The target was a bacterial protein of the RidA family.

Target sequence: MIRPDGLPPVNGYSHAVRFSGAMVAVSGQVPVDGAGQLIGADDPEAQVRQVFTNLAAALAAAGSGLDRVVKLTVYLTDLADLAVFRTVRDEFIDPAAPPASSLVQVSGLVHPAFRVEVDALAVA

The site lay mainly on two helical stretches, Glu45 to Ala62 and Thr87 to Phe92, with adjoining loops. A 94-residue minibinder faced it with two helices.

Starting binder: GRIILRFESEGFRFRVEFSLDGESVSVRYEAEGLSPDADVNALRATIIVKVLKRLPAFFKKNKIPAEIRARMRRVFLREVNTSDPKELWAGVRQ

Predicted starting complex, target first:
Amino acid sequence: MIRPDGLPPVNGYSHAVRFSGAMVAVSGQVPVDGAGQLIGADDPEAQVRQVFTNLAAALAAAGSGLDRVVKLTVYLTDLADLAVFRTVRDEFIDPAAPPASSLVQVSGLVHPAFRVEVDALAVA
Amino acid sequence: GRIILRFESEGFRFRVEFSLDGESVSVRYEAEGLSPDADVNALRATIIVKVLKRLPAFFKKNKIPAEIRARMRRVFLREVNTSDPKELWAGVRQ
């Protein structure tokens, strides 16, 4: 993890992460369970937690893990959920070694009840 | 203290043991009934989903503090992804 002098403060991400070797790209995870059912209707905390559960499982299935993520991309439909997102992220991601991250608000996701989607890039 | 969660899936059983000592959290897990041909990565994904699905209700029932909840999730995820798959399933215990 790198934080050179002169870069702005961060909240739960690294400005850059160096890596090499085989990579795993994880499709955007949405707040549905293994049966395809929405988890956390109108409950952004439950939605974010389900998304990170899905990320952890997808990474493990590909021989990787959340501790090997080098970049997250986060899509929120409502930035009012930002604090909840950060709280739940820290339940899954070690704050001592955070990945790089982009977080943006979007006008909508594939289903109007989804408030969050997260994809990841990791080393194998 | 020790906290043991037991799970049964089609074709295998597993249990996860959290050991809490003050602020320290460690995890170990055991599984049995695994086929020698089992796809270890798929099994890890299954274990992750089942454990993380059950933890919120367990945390509320046992009034686990928020800081400890986060550590339990993170330590579990590291253990399941870093254990040697062959050692993990060979002998089934230890």

Every structure and every effect on binding that we discuss here was computed, and none was measured. Each mutant was compared with the reference, meaning the best design up to that point.

## Mutant 1

When introduced into this binder, N41S/R78Y/N81D was predicted to impair binding. Ser41, in the first helix, still met target Ala61. In the second helix, Tyr78 traded a salt bridge with target Asp67 for packing and a hydrogen bond to the backbone of target Asp94. Asp81 bonded to the target's Leu66 backbone but brought negative charge near Asp67, so the new bonds perhaps could not offset poorer electrostatics.

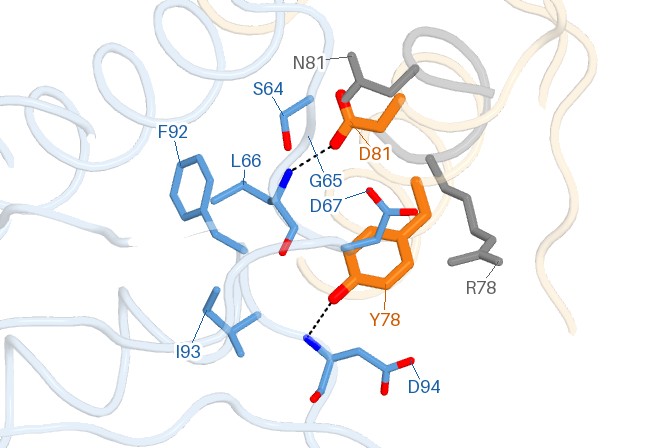
N81D and R78Y near target Leu66, Asp67 and Asp94, with old side chains gray, new ones orange and target residues blue. Here and below, any dashes link polar atoms that lie close in one sampled model; the discussion ignores those that don't recur across predictions.

## Mutant 2

With T82S, predicted affinity stayed about where it was. Neither side chain at this second-helix position made lasting contact with the target, so the lost methyl group presumably mattered little.

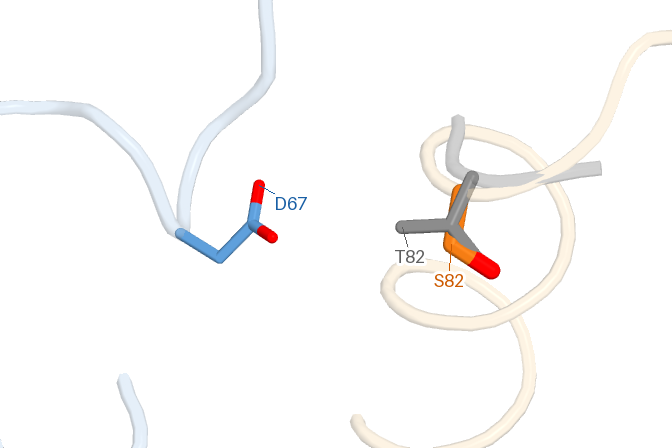
T82S with target Asp67.

## Mutant 3

Per the model, L77A probably lowered affinity sharply. Leu77, in the second helix, had only brushed target Ala56, Leu66 and Phe92, and alanine no longer reached them. We can infer that even light contact helped fill this hydrophobic patch, though leucine may also have supported the binder's fold.

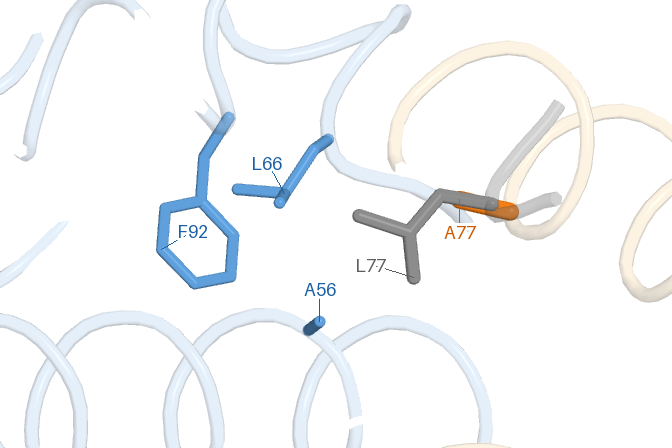
L77A beside target Ala56, Leu66 and Phe92.

## Mutant 4

When the binder carried N41M/A45K/R74N, its predicted affinity fell steeply, and no reliable bound arrangement emerged. In the reference, Ala45 sat against target Ala57 and Ala61, where lysine might not fit. Arg74 hydrogen-bonded to the backbone of target Asp90 and lay along Glu91, Phe92 and Asp94, a long reach for asparagine.

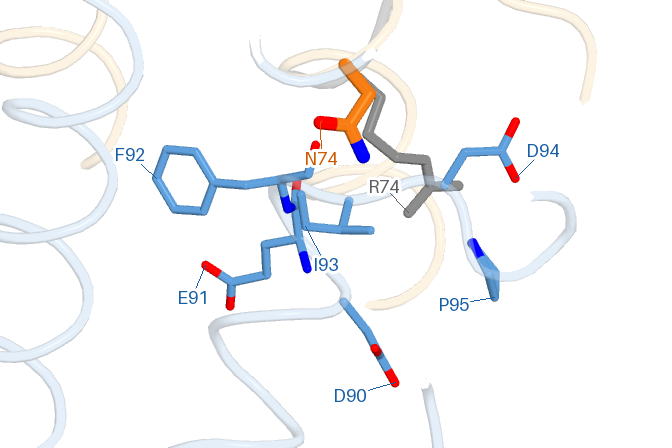
R74N laid onto the reference pose, with target Asp90 through Pro95.

## Mutant 5

Introducing I48Q/R73K/R78L severely impaired predicted binding, leaving the complex uncertain. Glutamine put a polar group where Ile48 had covered target Ala56 and Ala57, and leucine could not form Arg78's salt bridge with target Asp67. Either might have hurt, as might lysine in place of Arg73, the partner of target Glu91.

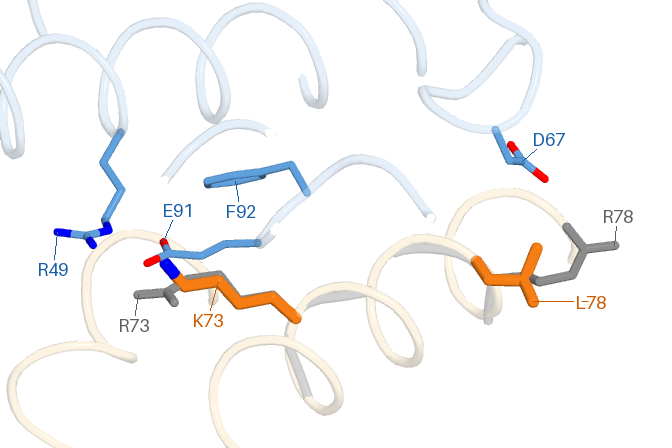
R73K and R78L laid onto the reference pose, with target Arg49, Asp67, Glu91 and Phe92.

## Mutant 6

With I48L/L52T/R74G, computed affinity dropped heavily, and the binder could not be placed with confidence. Two hydrophobic first-helix contacts were altered, including that of Leu52 with target Thr53. Glycine also removed the whole Arg74 side chain and may have loosened the second helix.

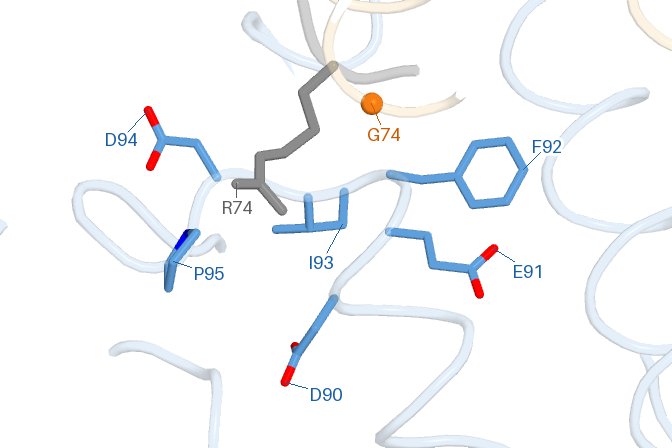
R74G with target Asp90 through Pro95.

## Mutant 7

The model suggested that N81S did not appreciably alter affinity. Asn81 had grazed the target around Ser64 and Gly65, and serine just skimmed Ser64 and Asp67. This edge position apparently contributed little.

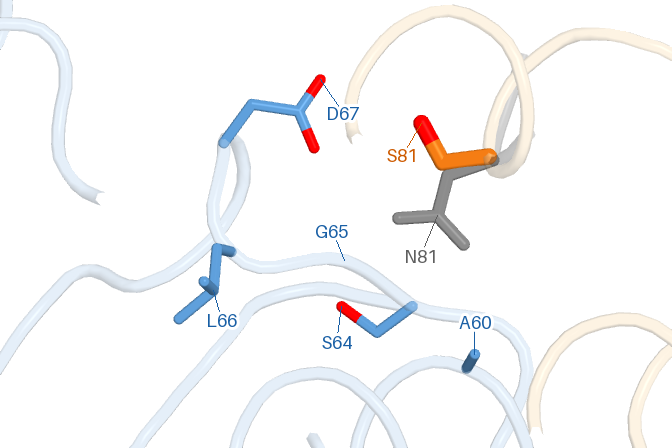
N81S near target Ser64, Gly65 and Asp67.

## Mutant 8

Once the binder carried N41D/L52S/R74F, its expected affinity plunged, with no trustworthy docking. Aspartate brought charge to the position facing target Ala61, serine offered less surface to target Thr53, and phenylalanine lacked arginine's hydrogen-bonding group. Their effects could not be separated.

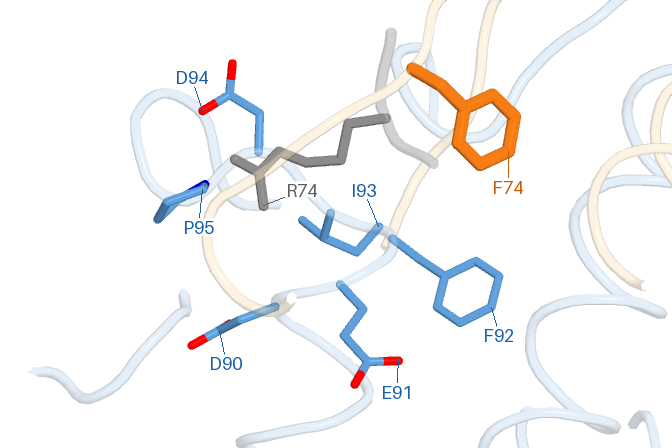
R74F laid onto the reference pose, with target Asp90 through Pro95.

## Mutant 9

In this binder, E23K had essentially no predicted effect on binding. The charge reversal fell in a loop that engaged the target neither before nor after.

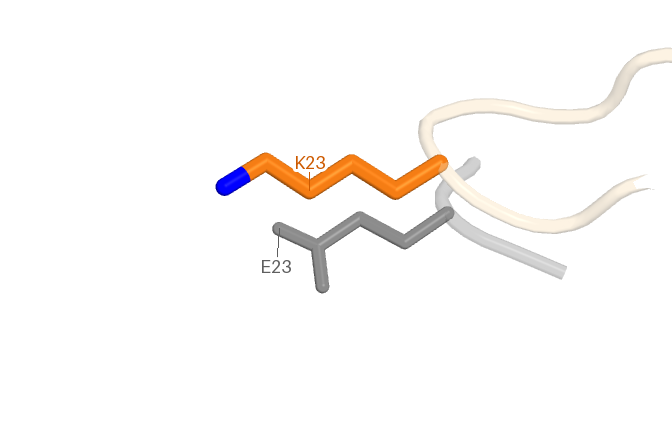
E23K, with no target residue close enough to draw.

## Mutant 10

With L52T/A70H/R73Y, modelled affinity fell. Thr52 still touched target Thr53, and His70 still touched target Glu91. Tyr73 turned a like-charge encounter with target Arg49 into a hydrogen bond but gave up the Glu91 salt bridge. That loss, or the smaller residue at 52, may have outweighed the gain.

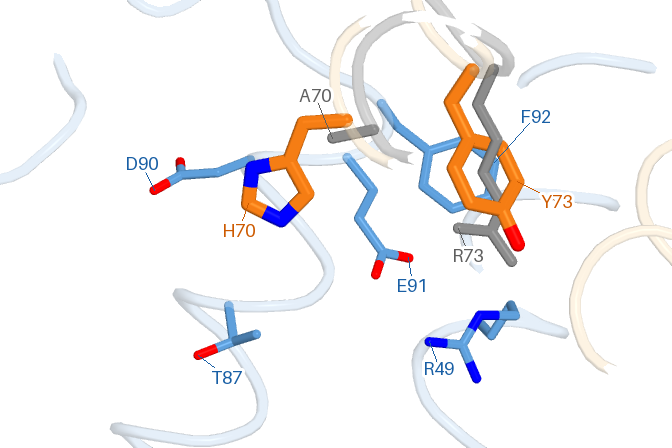
R73Y and A70H near target Arg49, Glu91 and Phe92.

## Mutant 11

According to the model, R74Q/L77N/N81A probably weakened binding. Gln74 kept the hydrogen bond to the backbone of target Asp90 and added one to Ile93, but lost contact with Glu91. Asn77 retained leucine's light contacts while placing a polar amide among hydrophobic groups, a plausible cost. Ala81 remained peripheral.

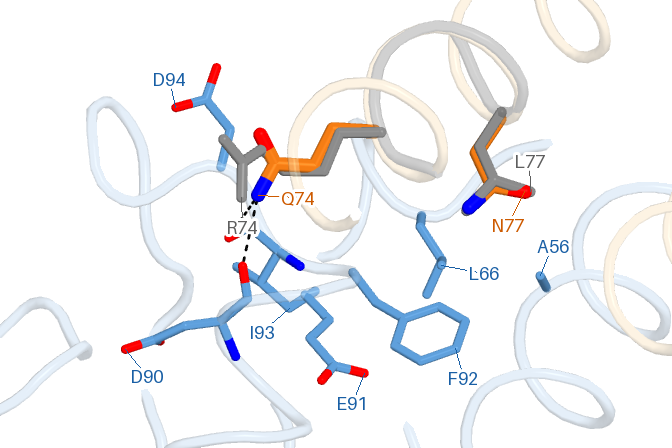
R74Q and L77N with target Ala56, Leu66 and Asp90 through Asp94.

## Mutant 12

When the binder bore N41I/A45E/R74L, predicted affinity fell a long way, and the binding mode became uncertain. Glutamate may have crowded target Ala57 and Ala61, and leucine's side chain could not hydrogen-bond to the Asp90 backbone. Isoleucine's part was unknown.

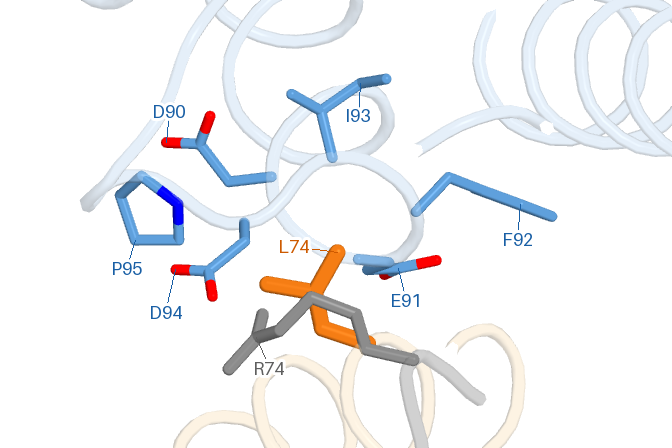
R74L laid onto the reference pose, with target Asp90 through Pro95.

## Mutant 13

On its own, L52M improved predicted binding. Leucine had touched only target Thr53, whereas methionine kept that contact and reached Phe92. Its longer, flexible side chain apparently spanned the two target helices. This mutant became the reference.

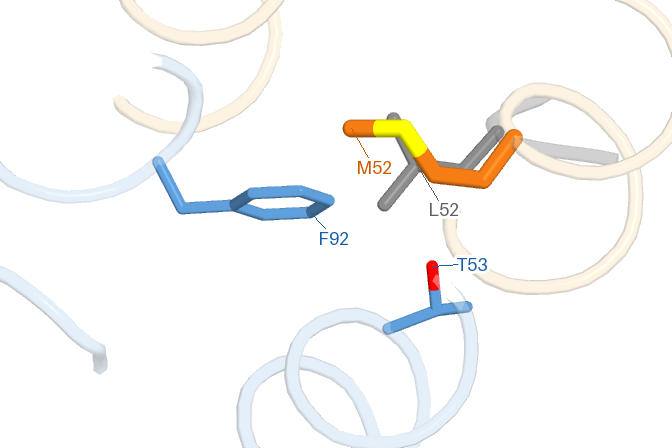
L52M with target Thr53 and Phe92.

## Mutant 14

With I48L, computed affinity declined. Both isomers rested against target Ala56 and Ala57, so the contacts did not explain the difference. Isoleucine's branching may simply have fitted better.

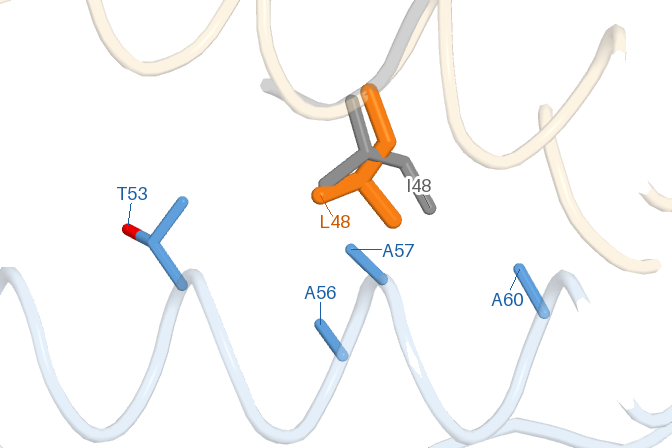
I48L facing target Thr53, Ala56, Ala57 and Ala60.

## Mutant 15

Per the model, E30A/P56W/R73T probably boosted affinity. Ala30, in a strand, stayed clear of the target. In the first helix, Pro56 had made no lasting contact, but tryptophan lay against target Glu45 and Arg49.

Thr73 kept the packing with target Glu91 and Phe92 without placing positive charge by Arg49. Binder Arg69 took over the Glu91 salt bridge, though it too came near Arg49. No replacement could be credited alone, and all three joined Met52 in the new reference.

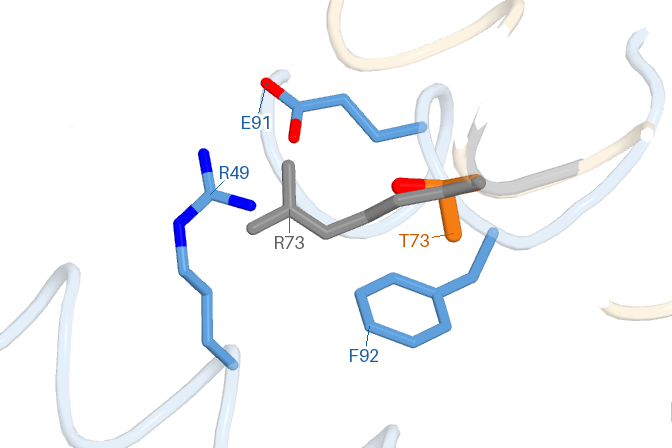
R73T with target Arg49, Glu91 and Phe92.

## Mutant 16

When the binder carried E23A/E79A/N81T, its predicted affinity held about steady. Neither glutamate had engaged the target, nor did the alanines. Thr81, like asparagine, only skirted target Ala60, Ser64 and Gly65.

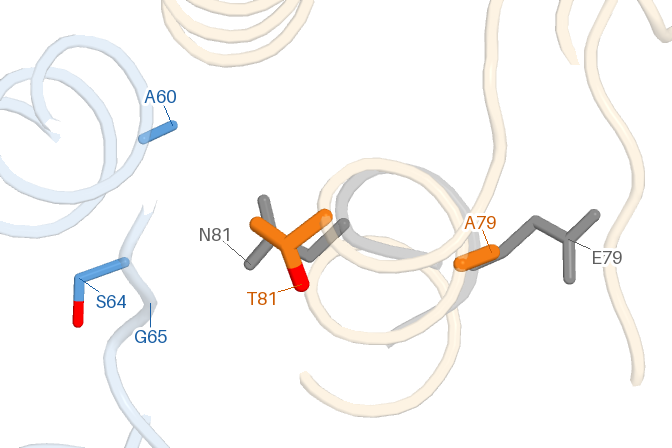
N81T and E79A with target Ala60, Ser64 and Gly65.

## Mutant 17

Introduced together, S35P/T73R/A90S greatly impaired modelled binding. Arg73 regained its salt bridge with target Glu91 but pressed against like-charged Arg49. Binder Trp56 lost contact with target Glu45, and binder Leu77 with target Phe92. Arginine may have crowded this remodelled corner, although the two loop replacements, both off the interface, could have disturbed the fold.

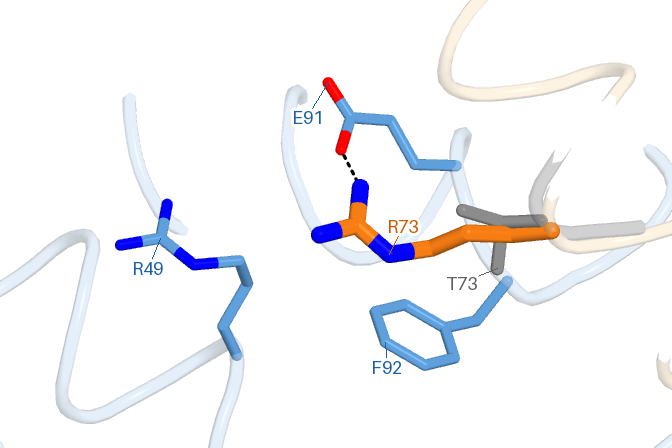
T73R with target Arg49, Glu91 and Phe92.

## Mutant 18

With S26T, expected affinity was little changed. Neither residue at this strand position held any contact with the target, and the reference stood.

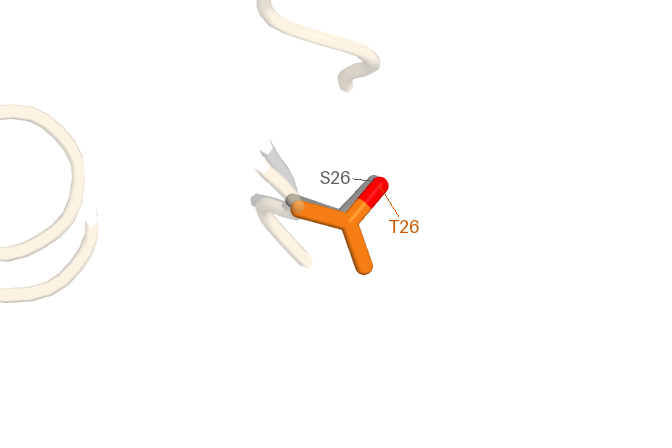
S26T, with no target residue near enough to show.

## What the predictions favored

The best design was mutant 15, carrying E30A/L52M/P56W/R73T. It was predicted to bind far better than the starting design, and its interface was modelled with confidence.

Final binder: GRIILRFESEGFRFRVEFSLDGESVSVRYAAEGLSPDADVNALRATIIVKVMKRLWAFFKKNKIPAEIRARMTRVFLREVNTSDPKELWAGVRQ

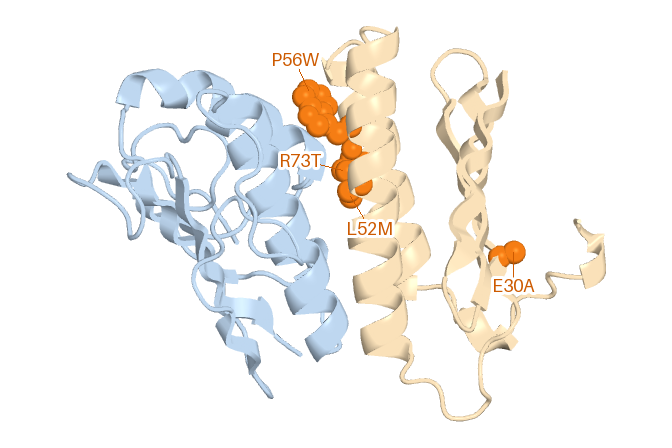
The final complex, target pale blue and binder pale orange, with side chains that differ from the start as orange spheres.

So what did this target want? The predictions favored a well-fitted hydrophobic center: binder Ile48 against target Ala56 and Ala57, Met52 reaching Thr53 and Phe92, and Leu77 against Ala56 and Phe92. Single replacements supported each choice.

The remaining evidence came from combined replacements and was less certain. It favored keeping binder Asn41 and a small Ala45 by target Ala61, and a large aromatic Trp56 by Glu45 and Arg49. Around target Glu91, it favored compact residues at binder 70 and 73, with Arg69 supplying the salt bridge. Position 74 seemed to need a long hydrogen-bond donor for the target's Asp90 backbone, with arginine in the best design. Binder positions 23, 26, 79, 81 and 82 tolerated some variation.

The predictions argued against shrinking Leu77 or swapping Ile48 for leucine. More tentatively, they argued against long charged residues at 45, loss of hydrogen bonding at 74, negative charge beside target Asp67, and arginine at 73 once Trp56 was in place.